Mutating a minibinder against a DUF4314 protein

The target is a DUF4314 domain-containing protein from Rhodobacterales.

Target sequence: MASDDPCPIPAGTRGTVISVCFFQNSHQITVDWDAPRSLSLVCPPDQFRILPPEREYTMDVKLFTSIRVKATSQEEAERMIQSALDGAEANFGAWETSGDPILSTVSTDGTPDLIEIDGEAV

Starting binder sequence: SYFLFEDLGEALNEPLRIVQVNDGLYATPEEAEADAGSSYERGMFLVLLEVAVARNNGESWSLDEILDQVEDYLNDEEREEVKERIEEALQ

Here is the predicted structure of the unmutated complex.
Amino acid sequence: MASDDPCPIPAGTRGTVISVCFFQNSHQITVDWDAPRSLSLVCPPDQFRILPPEREYTMDVKLFTSIRVKATSQEEAERMIQSALDGAEANFGAWETSGDPILSTVSTDGTPDLIEIDGEAV
Amino acid sequence: SYFLFEDLGEALNEPLRIVQVNDGLYATPEEAEADAGSSYERGMFLVLLEVAVARNNGESWSLDEILDQVEDYLNDEEREEVKERIEEALQ
């Protein structure tokens, strides 16, 4: 019962169905909700939709950054920057749903572009 | 609806994921009718849910009995259509 429940399940809440029974002309659905909820659905009046199967998507993401380093030559600066990037990881914070960190290894393609020397654009 | 019948065969072999649609309160009969969606979709989703749960639990099940449980949702033509779609998805 959605509206008279002191802690109703909000619309848009997702879960995994555990069991279904038909009793007194209604379906009672036990759900393992993604949120900390234990309430069953009773249809009617509760309503739900079946979600499509989950798929794992992998996407390449492009990141841009500038790194400032002191060195005695452009060649030395490039070596220092490339060494710092070896084994680097990107940290995108945390997933809202789990709180788990969003970490990814980083790959680079090509050589660094020189854009400034001593704060002066080149 | 977003759920497609080609997804059904795969979904029937795994626990079903669902989303709760409403909180059950409406200010007017017009709002209630607009949010209800089709009676057909509600009946079909309940049938799919019951079939999937029974299969996942290894329980015997009868499609005719499951369809009887949704008689308030489906007219006779819709019942036969849902039965055909489920049978087709199960081969």

All the structures and binding outcomes described here come from computation, not from measurement.

The first design combines R17M, E50S and V70I. Binder R17 lies in a strand, hydrogen-bonds to target T16 and forms a salt bridge with target D34, while the helical E50 and V70 only graze the target. One would expect this variant to bind far more weakly than the starting binder, which remains the working design. No reliable pose emerges. Methionine cannot reproduce arginine's polar contacts, a plausible cause, though the other mutations may contribute.

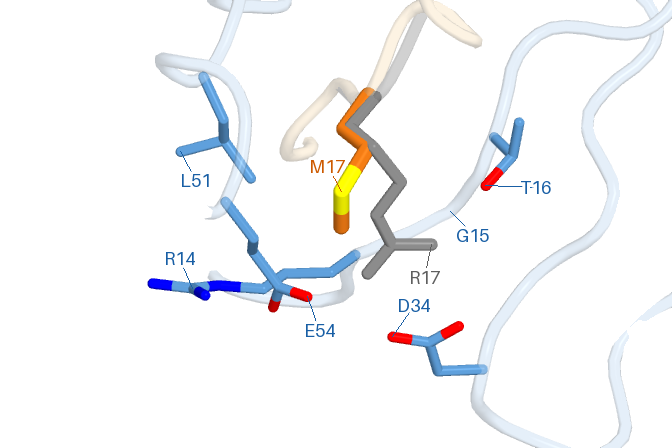
R17M near target T16 and D34, with the old side chain gray, the new one orange and target residues blue. The close-ups each come from a single predicted structure, whose polar contacts are dashed; only those that persist from model to model count as bonds in the text.

Next come V19W, L25H and L49F. Binder V19 rests against target R14, R49 and L51, L25 touches target S3, and L49 packs on hydrophobic target residues including I29 and F48. This design is predicted to bind far more loosely and is dropped. W19 keeps its neighbors and H25 moves to target P10 and A11, but F49 leaves target I29 and F48, and binder L16 and I18 lose target I50. The larger rings may disturb the hydrophobic packing.

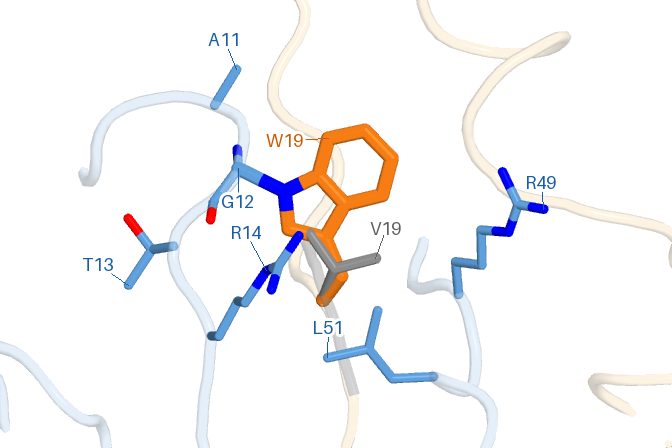
V19W beside target G12, R14, R49 and L51.

Another design carries F3H, L16K and Q20R. Binder F3 and L16 both pack on target I50, and Q20 reaches target I9, W33 and L41. Its predicted binding trails the working design's by a wide margin, so it is discarded. The model finds no convincing complex. Polar groups beside target I50 could be costly, as could arginine's broad tip at position 20.

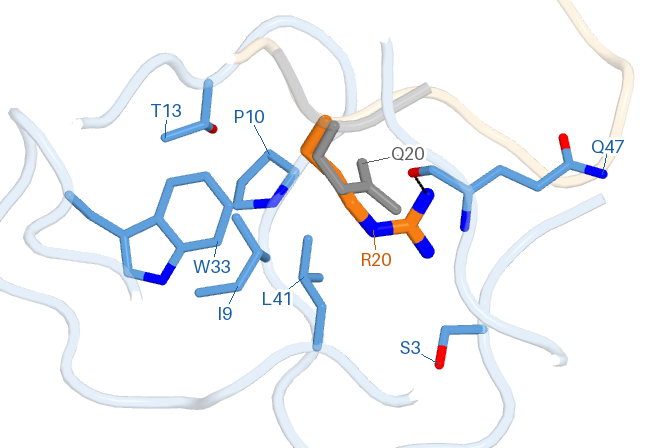
Q20R near target I9, W33 and L41.

Y2A and I18V both shorten side chains. Binder Y2 touches target P52, and I18 sits against target V17, V31, F48 and I50. Per the model, binding moves neither up nor down, and the working design stays. A2 has no stable contact, whereas V18 keeps all of isoleucine's partners. The tyrosine seems dispensable, and valine appears large enough for this hydrophobic patch.

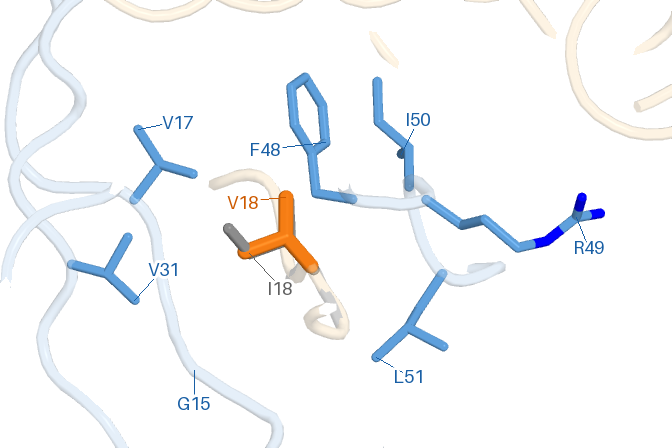
I18V among target V17, V31, F48 and I50.

F3Y and F45S alter two helical positions. Binder F3 touches target I50, and F45 lies over target F48, R49 and I50. One would expect this pair to bind more tightly, and it becomes the working design. Y3 shifts to target P52, and S45 still touches target F48 and I50. Binder N22 picks up target A11, and V53 gains target I18. Removing a bulky ring may let the helix settle closer, but neither mutation is tested alone.

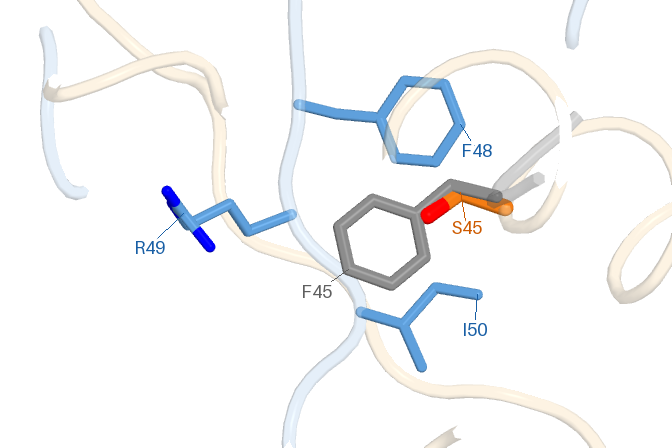
F45S beside target F48, R49 and I50.

On that background come Y3E, L16M and I18V. Binder Y3 touches target P52, L16 packs on target I50, and I18 fills the patch around target V31 and F48. The variant is predicted to bind much like the working design and is not kept. E3 makes no lasting contact, M16 packs on target V17 and I50, and V18 holds most of isoleucine's contacts. This suggests that the ring at position 3 matters little.

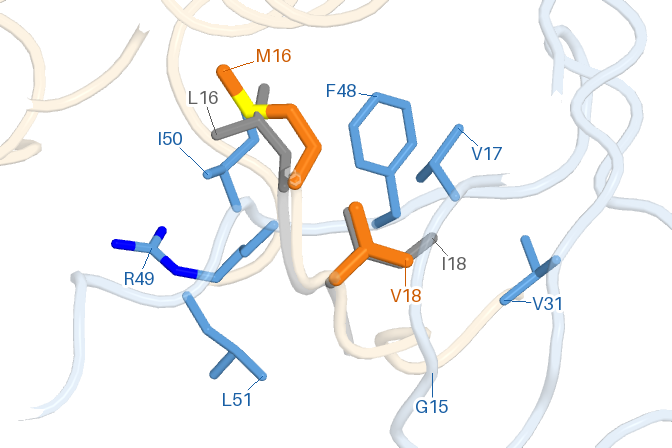
I18V and L16M near target V17, V31, F48 and I50.

Y3F, I18A and L46A follow. Binder Y3 contacts target P52, I18 occupies the hydrophobic patch, and L46 packs on target H27 and F48. Computed binding falls far behind that of the working design, which stands. No dependable pose is found. The two alanines shrink side chains that both cover target F48, a likelier explanation than restoring the original F3.

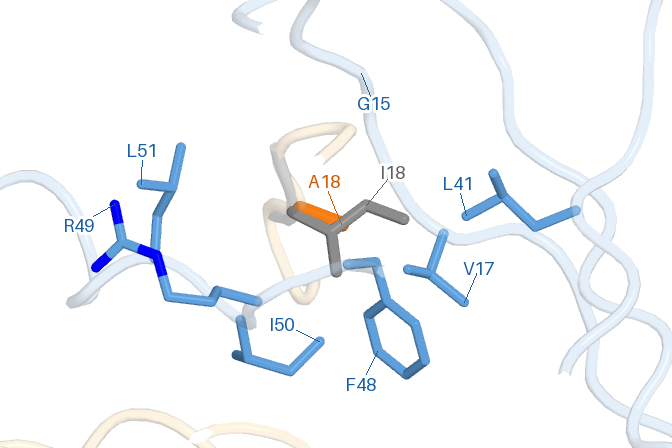
I18A near target V17, F48 and I50.

The next design introduces D23P and A36P. Binder D23, in a loop, hydrogen-bonds to the backbone of target A2, and the helical A36 touches target Q47. Modelled binding is essentially level, so neither proline is adopted. P23 loses the hydrogen bond, P36 keeps its contact, and binder L4 gains target P53. The bond to the target's N-terminal end probably contributes little.

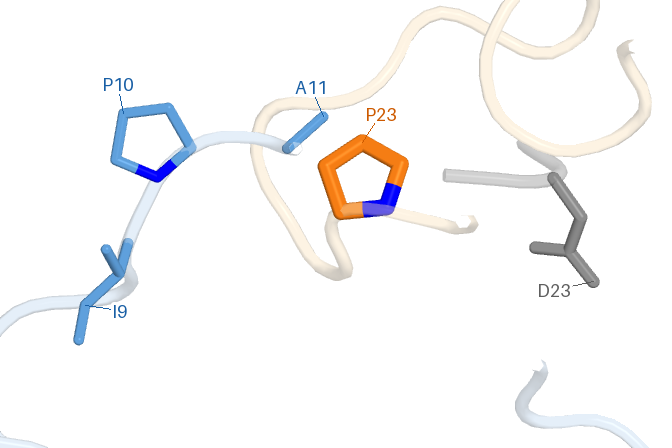
D23P near target I9, P10 and A11, with the old binder laid onto the new pose.

R17L arrives with A36R. Binder R17 engages target G15, T16, D34 and L51, while A36 touches target Q47. One would expect far weaker binding from this variant, and it is set aside. L17 retains the backbone bond to target L51 but loses the T16 hydrogen bond and D34 salt bridge, and R36 finds no stable partner. Both designs that remove R17 fare badly, which points to its polar contacts, although each has other mutations.

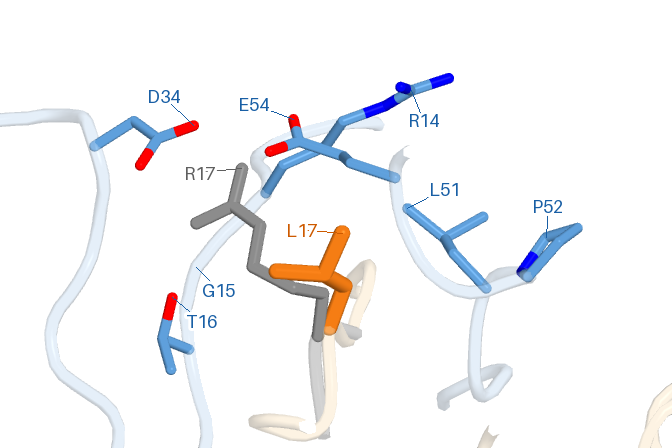
R17L near target T16, D34, L51 and E54.

V19Q, G24E and R42K are tried together. Binder V19 lies between target R14 and R49, G24 skims the target's N-terminus, and R42 brushes target Q47. Predicted binding is about the same, leaving the working design in place. Q19 hydrogen-bonds to target R49 and K42 to target Q47, while E24 has no stable contact. Exposed hydrogen bonds may bring little because water makes them equally well.

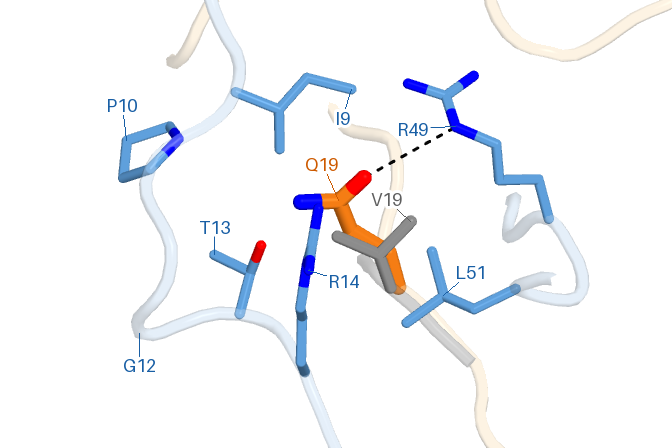
V19Q beside target R14, R49 and L51.

The following design has V19E, Q20K and Q69N. Binder V19 is flanked by target R14 and R49, Q20 packs on target I9, W33 and L41, and Q69 touches target F22. Its predicted binding surpasses that of the working design, which it replaces. E19 forms salt bridges with both arginines, K20 adds target A11 and D46 to glutamine's contacts, and N69 stays on target F22. Charge complementarity is a likely reason, with the credit undivided. Lysine's slender chain may also fit where the earlier arginine may not have.

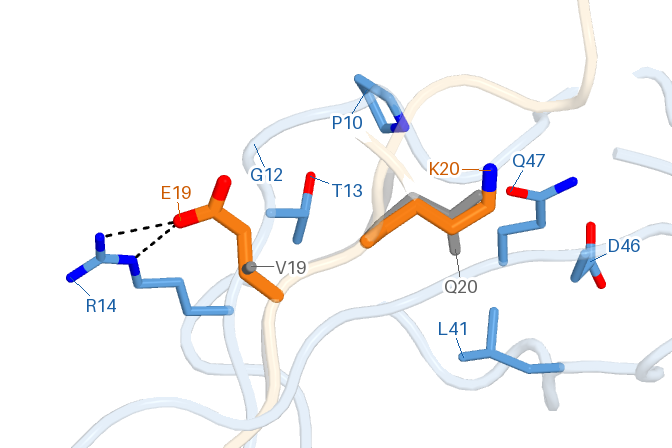
Q20K and V19E near target G12, R14, L41 and D46.

L16M and D23E are then made together. Binder L16 packs on target I50, and D23 now has no stable contact. Per the model, binding holds steady, and the working design is retained. M16 adds target V17, E23 hydrogen-bonds to the backbone of target A11, and binder K20 forms a salt bridge with target D46. Meanwhile binder D35 loses its salt bridge to target R49, so gains and losses may cancel.

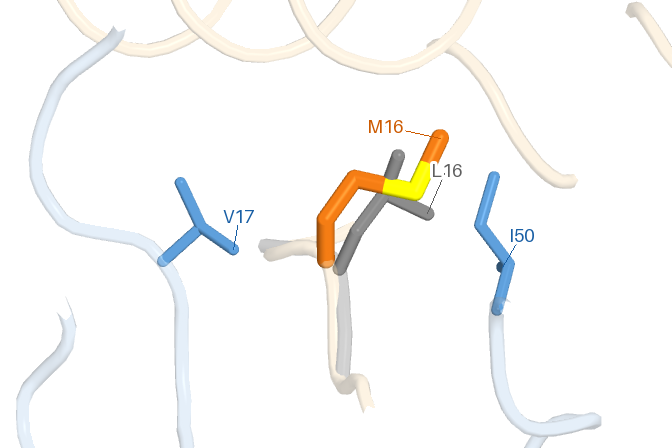
L16M beside target V17 and I50.

D23E is also paired with G24S. Neither of these binder loop residues has a lasting hold on the target. One would expect this variant to bind about as tightly as the working design, and it is not carried forward. E23 touches target A11 and S24 grazes target D46. Again binder K20 gains its salt bridge as D35 loses one. This loop appears too peripheral to matter much.

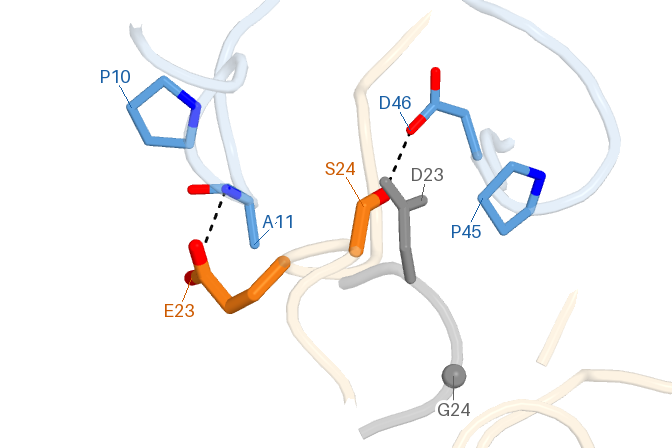
D23E and G24S near target A11 and D46, with the old binder laid onto the new pose.

V21L and N22P sit just past the binder's strand. V21 bonds to the backbone of target Q47 and packs on target F48 and R49, while N22 brushes target A11 and Q47. The pair is predicted to bind like the working design, which stays. L21 reproduces valine's contacts and P22 packs on target A11. Leucine's extra carbon apparently finds nothing new to cover.

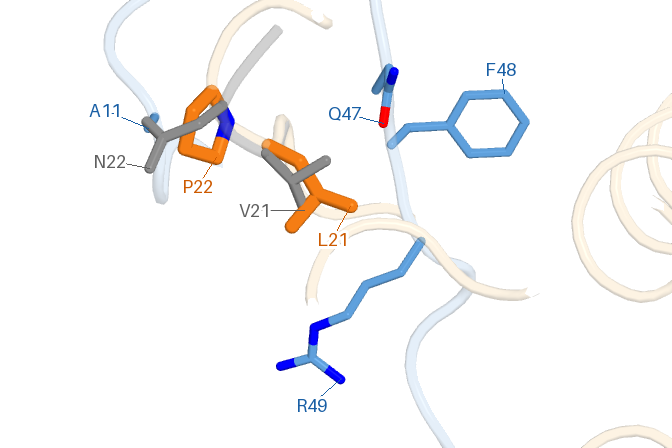
V21L and N22P near target A11, Q47, F48 and R49.

Another design joins L12G, V21L and G24S. Binder L12 and G24 have no stable target contacts, and V21 lies on target Q47, F48 and R49. Computed binding resembles that of the working design, so nothing is adopted. G12 and S24 remain unengaged, and L21 again keeps valine's partners. Small contact shifts elsewhere seem to balance out.

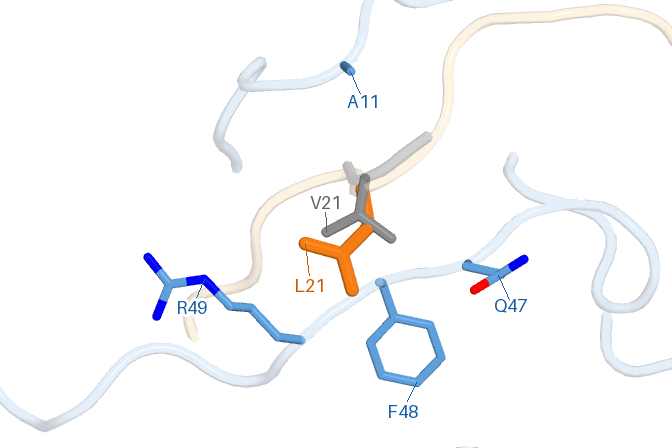
V21L beside target Q47, F48 and R49.

N13K and A27N change a binder helix and loop at positions with no lasting target contact. Per the model, binding shifts neither way, and the working design stands. The new residues also stay unengaged, which probably explains the result. Binder V53 loses target V17 and N57 loses target I18, without evident cost.

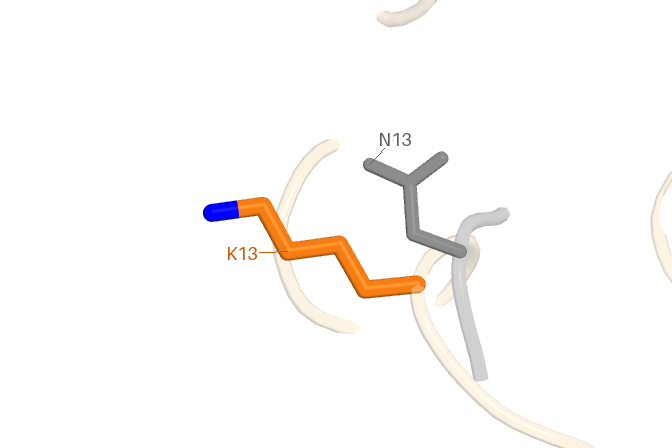
N13K, with no target residue close enough to be drawn.

The best design overall carries F3Y, V19E, Q20K, F45S and Q69N. It is predicted to bind far better than the starting binder, with a confidently modelled interface.

Final binder sequence: SYYLFEDLGEALNEPLRIEKVNDGLYATPEEAEADAGSSYERGMSLVLLEVAVARNNGESWSLDEILDNVEDYLNDEEREEVKERIEEALQ

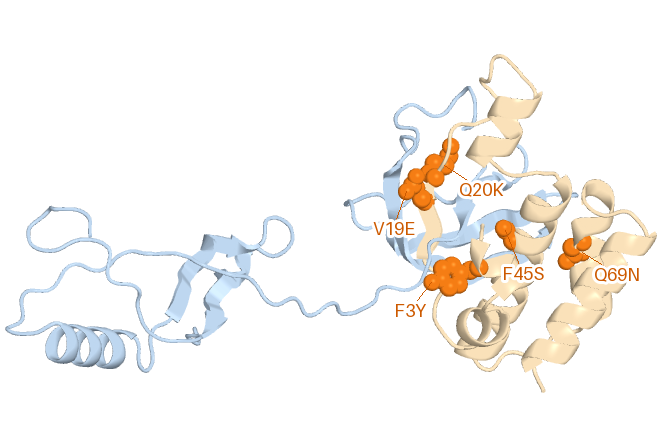
The final complex, with the target pale blue, the binder pale orange and side chains that differ from the start as orange spheres.

The predictions favor a binder whose residues 16 to 21 run along the target's strands, making backbone hydrogen bonds to target V17, G15, T13 and G12 on one side and L51, R49 and Q47 on the other. Along this stretch they favor leucine or methionine at 16, arginine at 17 facing target T16 and D34, and isoleucine or valine at 18 in the hydrophobic patch. Glutamate suits 19, between target R14 and R49. Lysine suits 20, along target I9, W33 and L41 and near D46, and valine or leucine suits 21.

In the adjoining binder helix, the predictions favor keeping L46 and L49 over target F48, with a small serine at 45. Binder positions 2, 13, 23, 24 and 27 appear permissive. The changes to avoid are removing R17, cutting I18 and L46 down to alanine, placing lysine at 16 or arginine at 20, and introducing large rings at 19 and 49. Each was tested only alongside other mutations, so these cautions remain inferences.